Engineer: A methionine sits amid the glycines and acidic residues of this site, on the ferredoxin subunit of a non-heme iron oxygenase from Alphaproteobacteria. The binder is a nanobody, numbered sequentially along its chain.

Target: MERRLPQFEHASTRICAVSDIPEDDGLKVEFPDRSPLAVWLVEDKVFVTDDTCTHGQASLTDGGMLDGFIIECGLHLGAFDIRDGRVESAPCTKPLTVYAASVLDGDVYADLVTLVEIERHHG

Starting nanobody: QVQLVESGGGLVRTGGSLRLSCAASGSISSILKVKWYRQAPGLQREWIATIFNPDRLRYASSVEGRFTGSRENEETVYLYLNNLEPEDTAVYYCEVYILSDGKNYWGQGTQVTVSS

The predicted pose of the binder on its target:
Amino acid sequence: MERRLPQFEHASTRICAVSDIPEDDGLKVEFPDRSPLAVWLVEDKVFVTDDTCTHGQASLTDGGMLDGFIIECGLHLGAFDIRDGRVESAPCTKPLTVYAASVLDGDVYADLVTLVEIERHHG
Amino acid sequence: QVQLVESGGGLVRTGGSLRLSCAASGSISSILKVKWYRQAPGLQREWIATIFNPDRLRYASSVEGRFTGSRENEETVYLYLNNLEPEDTAVYYCEVYILSDGKNYWGQGTQVTVSS
Repeated sequence: MERRLPQFEHASTRICAVSDIPEDDGLKVEFPDRSPLAVWLVEDKVFVTDDTCTHGQASLTDGGMLDGFIIECGLHLGAFDIRDGRVESAPCTKPLTVYAASVLDGDVYADLVTLVEIERHHG
Repeated sequence: QVQLVESGGGLVRTGGSLRLSCAASGSISSILKVKWYRQAPGLQREWIATIFNPDRLRYASSVEGRFTGSRENEETVYLYLNNLEPEDTAVYYCEVYILSDGKNYWGQGTQVTVSS
């Protein structure tokens, strides 16, 4: 069983404060040089994903609905599990990108270098 | 341009009811998702309800069982406030996501005041 590899080529970036994550939905976090991220807090665990649905261009935080660990896109009714990005319903076929995240002193961190690499490939 | 108007607020006694409405106008497609918030003086904005479609509704624990959302049509949604208490006194706002614009819009709010 392999683990996530803590490599120096991947740097953690502060994303947001845990206290900023809404109870009802996710927090959209904007960046100047990449597409937005979505940060979710469910059962006291933090998850970081892309905010853009892989089937359409819709924002998951703006136009979607979170129910448990499942985020449903409002545009085409596709759904993803926020824990690993797997597709939960059609018409989506491409998984949602999920980023390794951690909490330190009340702040959420994620691998920004990994996010940049994944963002380029997702387009 | 999209204009968003909340209405239906007012003064009501404890235990009373109100119906708030959130109406969008302008050159837009249907409202995709509506979130209701409230803000009492000196406090942070509090999320209270999300209406995603007629069958998908979520409520904050503070209002669950007392507040009910519904979609009237593509341009108007309602929030029914029942069994109101003085602690429900606030300005109520709707936030709507309009898919054709890819944007969220806020109204100016409607005041709800609950007297003992």

Analyst: That is the target's Met65, on a strand just after the loop from Thr61 to Gly64. All structures and outcomes here are computed predictions about the interface, not measurements. Mutations are always in the nanobody, and the residues they contact are the target's.

Engineer: The first trial combines K33R, R58M and N104G. Lys33 forms a salt bridge with Asp25 and hydrogen bonds to the backbone of Thr61, Asp62 and Gly64. Arg58 bonds to the backbone of Glu23, Asp24 and Leu66, and Asn104 to Asp62. What happens?

Analyst: Predicted binding is greatly reduced, and the nanobody cannot be placed reliably. Three polar contacts are disturbed together, so no single mutation takes the blame.

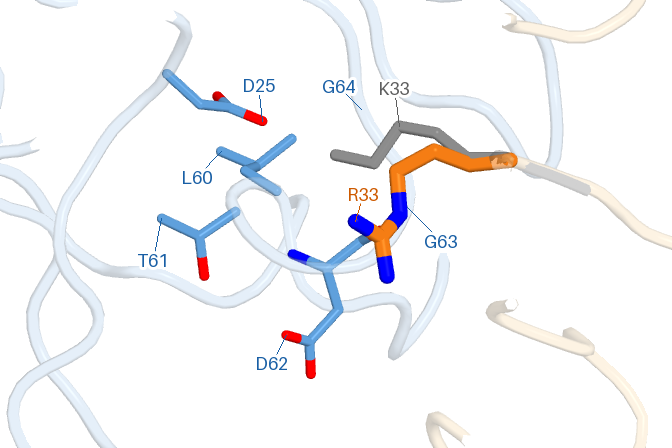
K33R overlaid on the earlier pose near Asp25 and Thr61 to Gly64, with the old side chain gray, the new orange and target residues blue. Each close-up shows one of several predicted models, with close polar atoms joined by dashes; the text follows the consensus of the predictions, so the two can differ.

Engineer: What about F52Y, L57I and R58H? Phe52 rests against Gly64 and Met65, Leu57 grazes Met65, and Arg58 makes those backbone bonds.

Analyst: That is a predicted loss, with an uncertain pose. Histidine may be too short to replace arginine, though the other mutations could contribute.

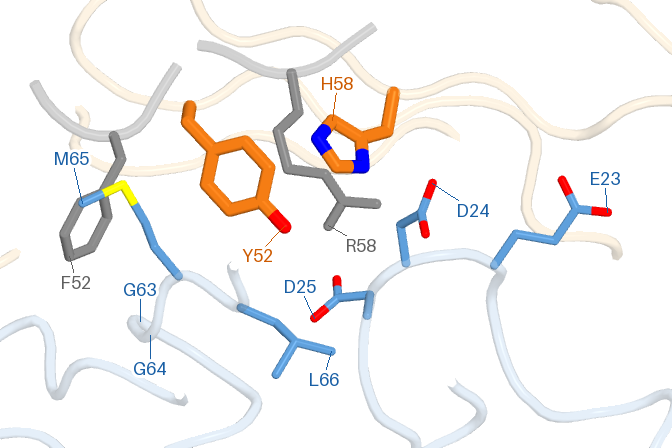
F52Y and R58H near target Glu23 to Asp25 and Gly63 to Leu66.

Engineer: And L32H alone? Leu32, in CDR1, lies against Gly63 and Gly74.

Analyst: It scores below the start. Without a dependable pose, the contacts offer no explanation.

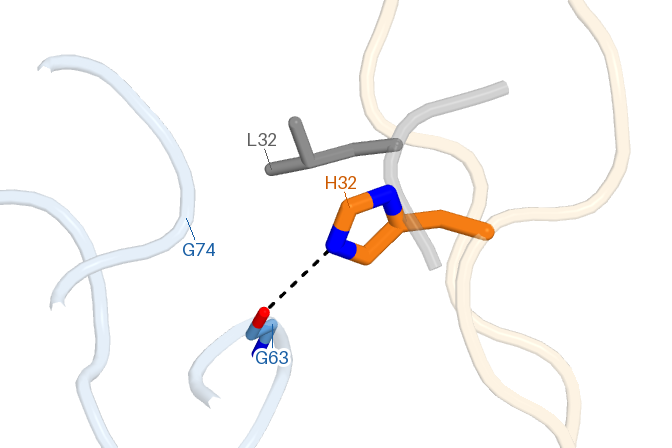
L32H beside target Gly63 and Gly74.

Engineer: Suppose that leucine changes through L32N, with D55N and L57I. Asp55 has no lasting contact, and Leu57 only brushes Met65.

Analyst: Predicted affinity falls, and the placement is unclear. Asparagine may cover the glycines less well, but its effect is not isolated.

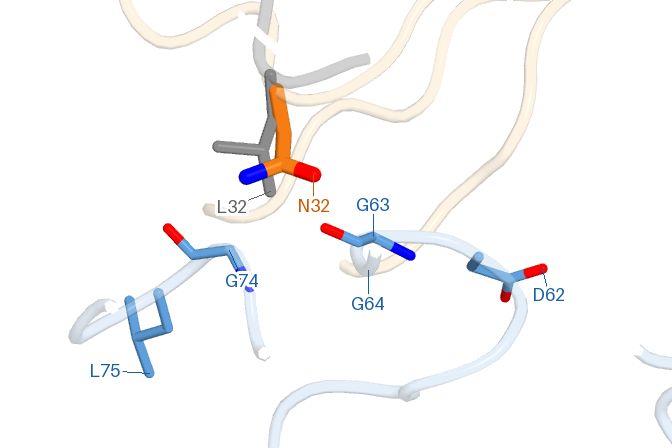
L32N overlaid on the earlier pose near target Gly63, Gly74 and Leu75.

Engineer: How does N104E fare? Asn104, in CDR3, hydrogen bonds to Asp62.

Analyst: Predicted binding is reduced, with no trustworthy pose. Glutamate brings a negative charge toward the target's aspartate, so repulsion is plausible.

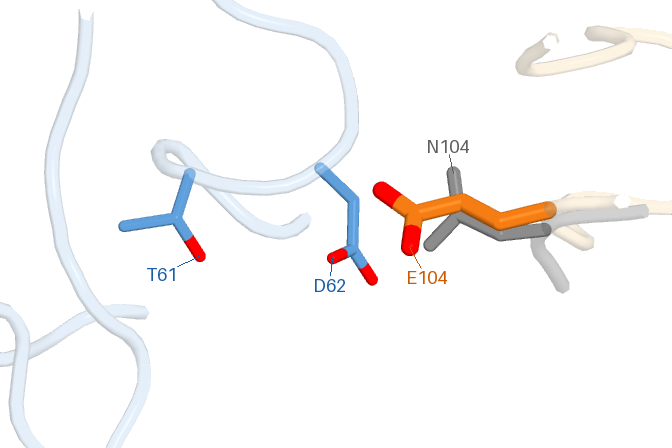
N104E near target Thr61 and Asp62.

Engineer: Next is R58L. Besides its backbone bonds, Arg58 leans on Asp24 and Met65.

Analyst: The result is a predicted loss, and the pose is unresolved. Leucine's side chain cannot donate hydrogen bonds and has no positive charge, both probably useful along this acidic edge.

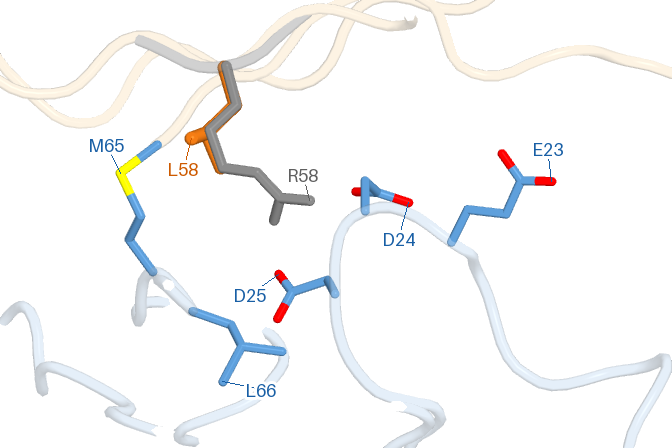
R58L overlaid on the earlier pose near target Asp24, Met65 and Leu66.

Engineer: What does N104H do, replacing the asparagine bonded to Asp62?

Analyst: It gives a predicted gain and becomes the best design so far. His104 keeps the hydrogen bond and also lies against Asp62. Its ring likely adds contact surface without adding negative charge.

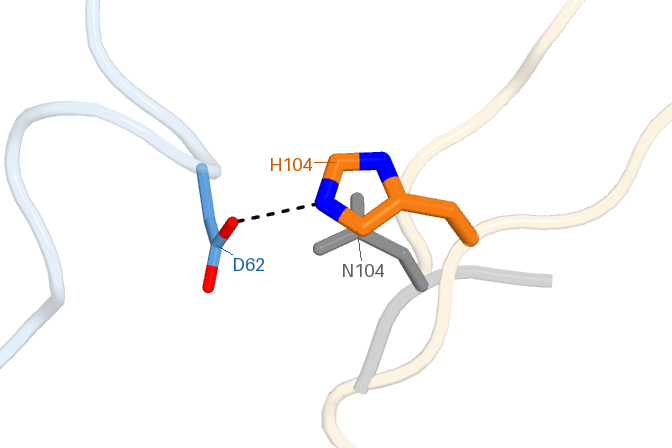
N104H beside target Asp62.

Engineer: From there come T50W, Y97H and H104K. Thr50 skims Met65, Tyr97 covers Asp62 and Gly63, and His104 holds Asp62.

Analyst: Predicted affinity falls sharply, and no clear pose emerges. Tryptophan may crowd Met65, while both rings against Asp62 are replaced at once.

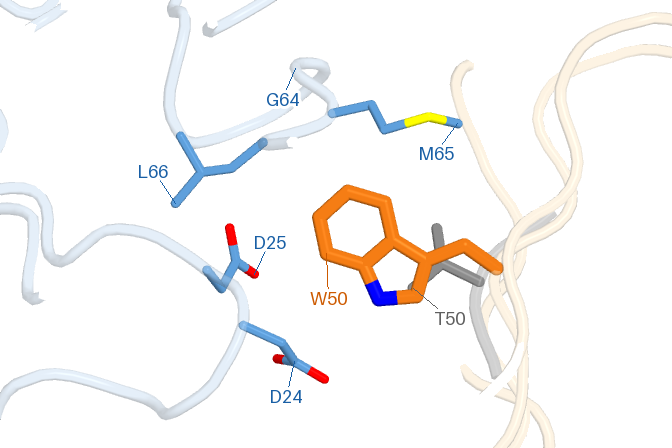
T50W near target Asp24, Asp25 and Gly64 to Leu66.

Engineer: What of K33N, L57Y and L99I? Lys33 links Asp25 to the loop around Gly63, Leu57 grazes Met65, and Leu99 contacts Leu75.

Analyst: This is a large predicted loss, with the pose in doubt. Short, neutral asparagine cannot make lysine's salt bridge, which may be part of the cause.

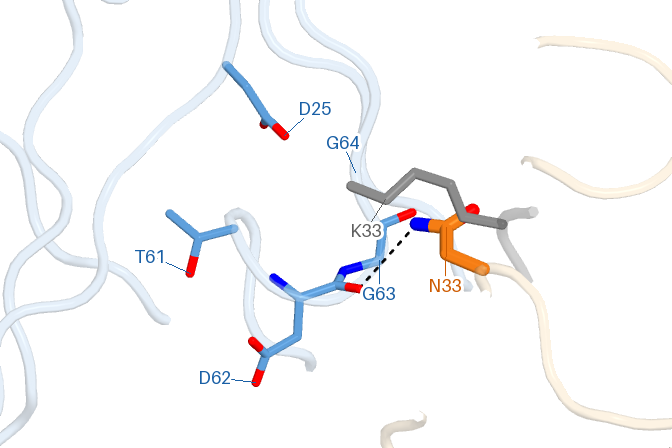
K33N near target Asp25 and Thr61 to Gly64.

Engineer: Now take L32A, T50W and R56A. Leu32 meets Gly63 and Gly74, and Thr50 skims Met65. Arg56 lies along Met65, with salt bridges to Asp67 and Glu72.

Analyst: It scores far below the best design so far and has no reliable placement. The alanines give up surface and charge, and tryptophan adds bulk. Any of these could matter.

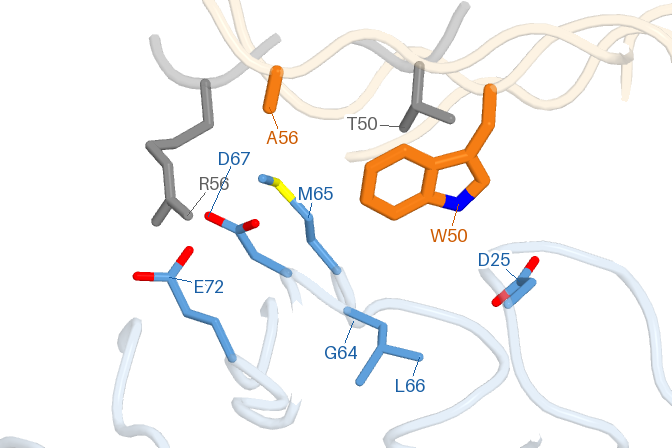
T50W and R56A near target Met65, Asp67 and Glu72.

Engineer: And F52M, N53F and D101E? In this design Phe52 contacts Gly64, Met65, Glu72 and Gly74. Asn53 just reaches Leu77, and Asp101 has no regular partner.

Analyst: Predicted binding is improved, and all three are carried forward. Met52 keeps the same partners, Phe53 lightly touches Gly74 and Leu77, and Glu101 still has none. The nanobody's Thr50 now settles against Met65. Flexible methionine may allow a closer fit, and phenylalanine may suit the nonpolar leucine, but credit cannot be divided.

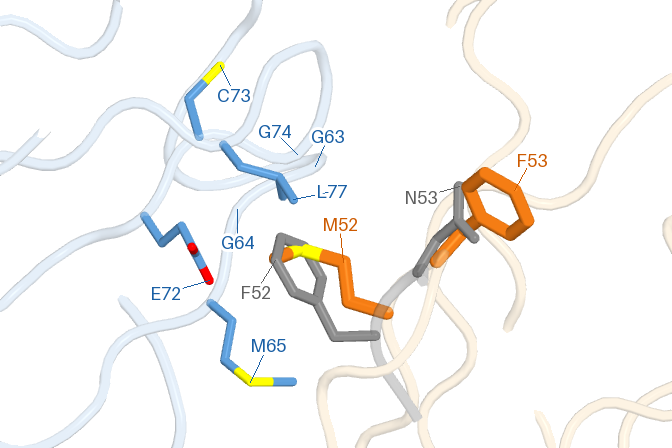
F52M and N53F near target Met65, Glu72, Gly74 and Leu77.

Engineer: In CDR3, what about Y97N, L99W and H104K? Tyr97 covers Asp62 and Gly63, Leu99 brushes Leu75, and His104 bonds to Asp62.

Analyst: Predicted affinity drops steeply, leaving the pose uncertain. Lysine's charge should suit an aspartate, but it may not make up for losing two rings there, and tryptophan may not fit.

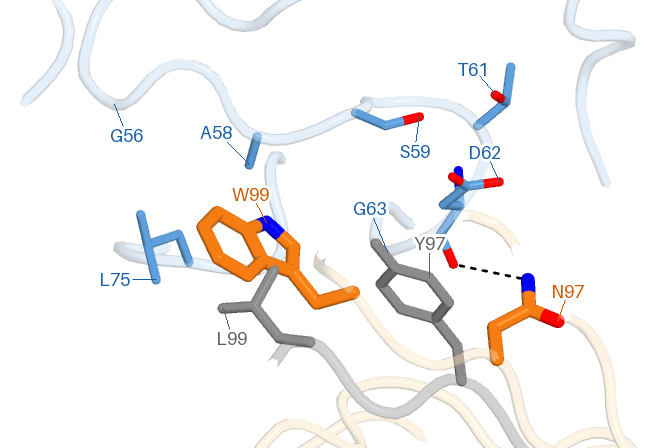
Y97N and L99W near target Asp62, Gly63 and Leu75.

Engineer: Then come M52L, R56L and Y97I. Met52 touches Gly64, Met65, Glu72 and Gly74. Arg56 lies on Met65 and pairs with Glu72, and Tyr97 covers Asp62 and Gly63.

Analyst: They bring a predicted loss. Leu52 and Leu56 both lose Glu72, and Ile97 keeps only Asp62. The nanobody's Leu32 trades Gly74 for Leu75, and its Lys33 no longer rests on Gly63. The missing salt bridge and thinner loop coverage probably both count.

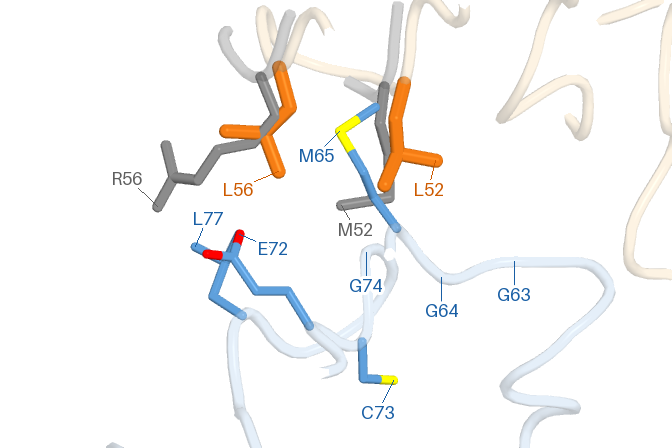
M52L and R56L near target Met65, Glu72 and Gly74.

Engineer: What if R56L comes with L32I and F53Y? Arg56 contacts Met65 and Glu72, Leu32 meets Gly63 and Gly74, and Phe53 grazes Gly74 and Leu77.

Analyst: This scores below the best design so far. Ile32 loses Gly63, Tyr53 only grazes Leu77, and Leu56 keeps Met65 without the salt bridge. That recurring loss suggests the charge matters, although R56L never appears alone.

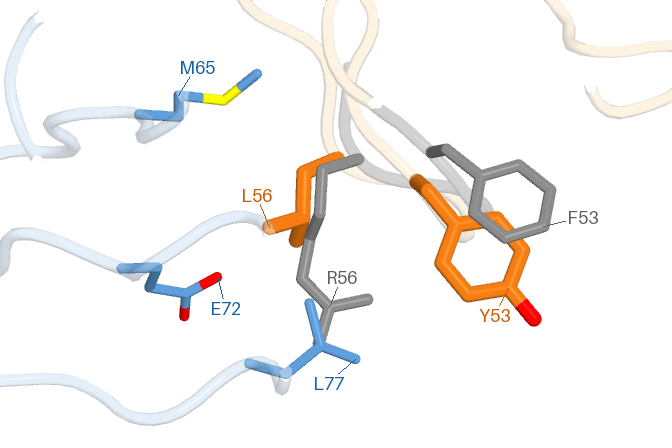
R56L and F53Y near target Met65, Glu72 and Leu77.

Engineer: How about L32H, P54N and R58K? Leu32 sits on the two glycines and Pro54 on Leu77. Arg58 bonds to the backbone of Asp24 and Leu66, and rests against Met65 and Leu66.

Analyst: Predicted affinity rises, making this the best design so far. His32 lies against Gly63 and Gly74 and hydrogen bonds to their backbone, which glycine leaves accessible. Lys58 keeps both backbone bonds with less packing, while Asn54 only brushes Glu72 and Leu77. Elsewhere in the nanobody, Phe53 settles onto Leu77, Arg56 regains its bridge to Asp67, and Met52 loses Glu72 and Gly74. L32H alone is a predicted loss in the starting design, so any benefit probably depends on the surrounding mutations.

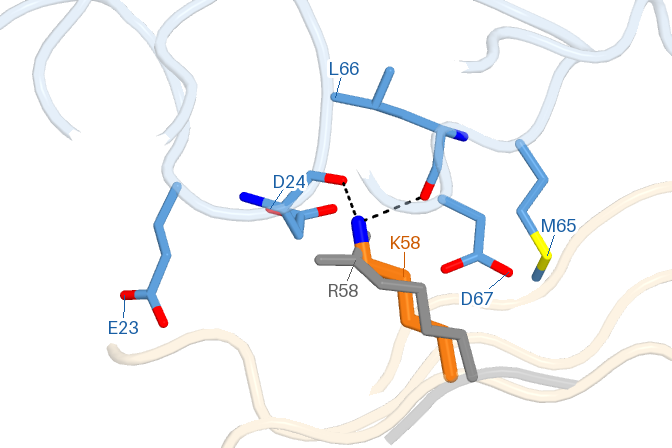
R58K near target Asp24, Met65 and Leu66.

Engineer: What follows from D55G, where Asp55 has no lasting target contact?

Analyst: Predicted binding is essentially unchanged, and Asp55 stays. Glycine finds no partner either, so this side chain seems to contribute little.

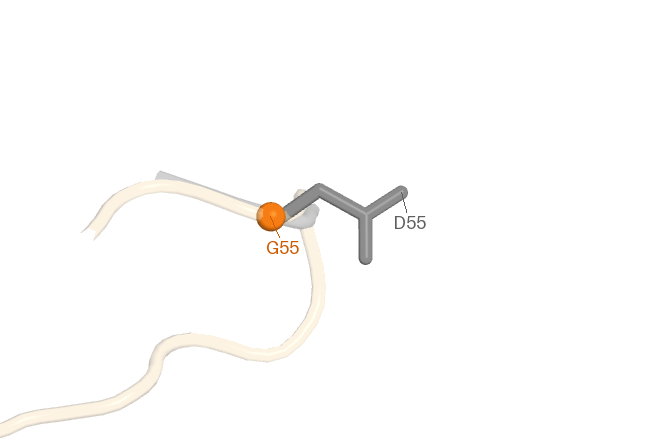
D55G, with no target residue close enough to be drawn.

Engineer: And T50P, L57F and Y97R? Thr50 rests on Met65, Leu57 grazes it, and Tyr97 covers Asp62 and Gly63.

Analyst: The predicted loss is large, with no credible pose. Proline may distort the nanobody's strand, and arginine may cover the loop less well than tyrosine.

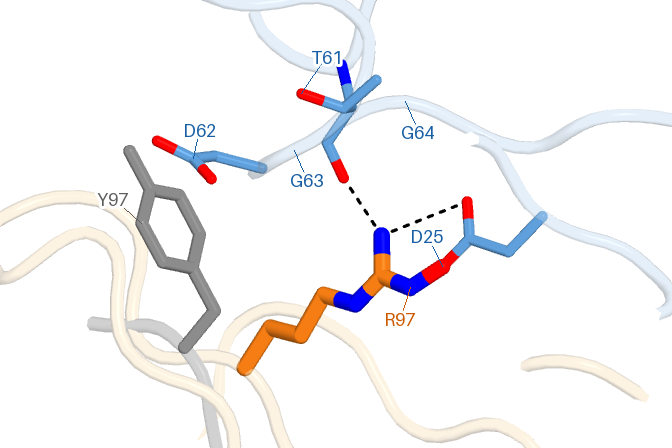
Y97R near target Asp25 and Thr61 to Gly64.

Engineer: Consider M52L, K58S and Y97V. Met52 touches Met65, Lys58 bonds to the backbone of Asp24 and Leu66, and Tyr97 lies over Asp62 and Gly63.

Analyst: Predicted binding is much reduced, and the placement is unreliable. Serine is probably too short to span those backbone groups, and valine offers less surface than tyrosine.

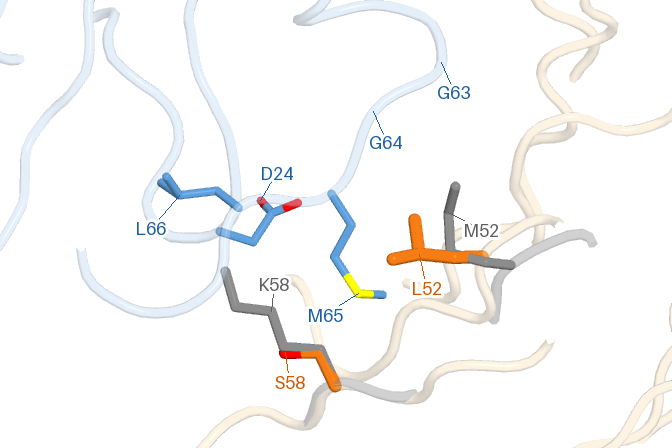
K58S and M52L overlaid on the earlier pose near target Asp24, Met65 and Leu66.

Engineer: What about F53D, K58Y and H104F? Phe53 contacts Gly74 and Leu77, Lys58 makes its two backbone bonds, and His104 holds Asp62.

Analyst: It scores far below the best design so far, without a firm pose. Aspartate puts charge beside a leucine, tyrosine lacks lysine's charge, and phenylalanine cannot hydrogen bond to Asp62. Each may contribute.

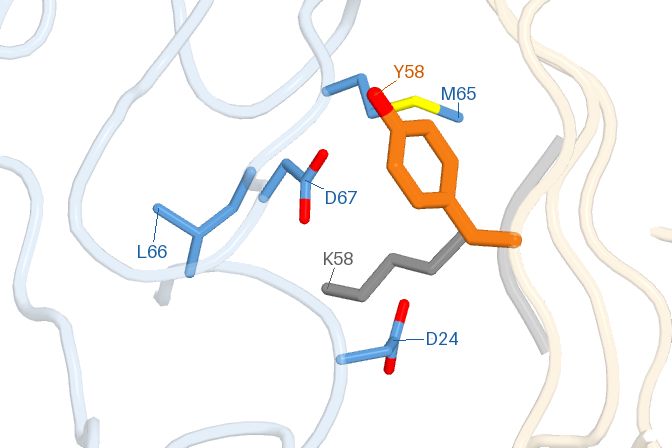
K58Y near target Asp24 and Met65 to Asp67.

Engineer: Which design is best overall?

Analyst: The one carrying L32H, F52M, N53F, P54N, R58K, D101E and N104H. Its predicted binding is greatly improved over the start, though confidence in the modelled interface is only moderate.

Final nanobody: QVQLVESGGGLVRTGGSLRLSCAASGSISSIHKVKWYRQAPGLQREWIATIMFNDRLKYASSVEGRFTGSRENEETVYLYLNNLEPEDTAVYYCEVYILSEGKHYWGQGTQVTVSS

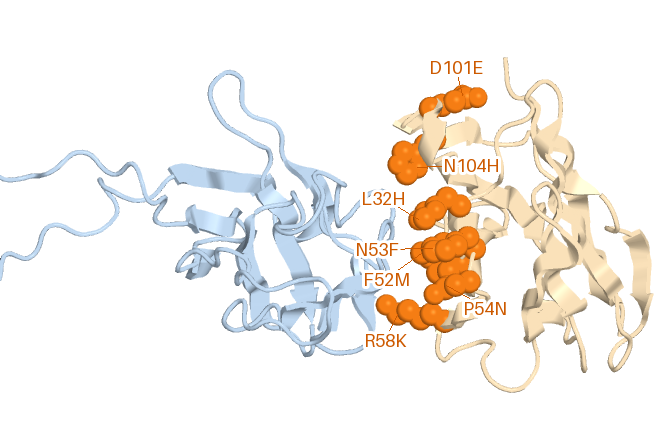
The whole final complex, with the target pale blue, the binder pale orange and side chains that differ from the start as orange spheres.

Engineer: So what does this target want from a binder?

Analyst: The predictions favor long, positive side chains facing the target's acidic residues and exposed backbone. The nanobody's Lys33 pairs with Asp25, Lys35 with Asp24 and Asp25, and Arg56 with Asp67 and Glu72. Lysine or arginine at position 58 bonds to the backbone of Asp24 and Leu66.

They also favor close packing, with Thr50 and Met52 on the target's Met65, Phe53 on its Gly74 and Leu77, and framework Trp47 on its Glu23 and Asp24. Rings suit the glycine-rich loops: Tyr97 covers the target's Asp62 and Gly63, His104 bonds to Asp62, and His32, in the right surroundings, bonds to Gly63 and Gly74.

The clearest things to avoid, each a predicted loss alone, are an acid at nanobody position 104 and leucine at 58. Replacing Lys33, Arg56 or Tyr97, or putting tryptophan or proline at 50, also looks unfavorable, though that evidence comes only from combined mutations.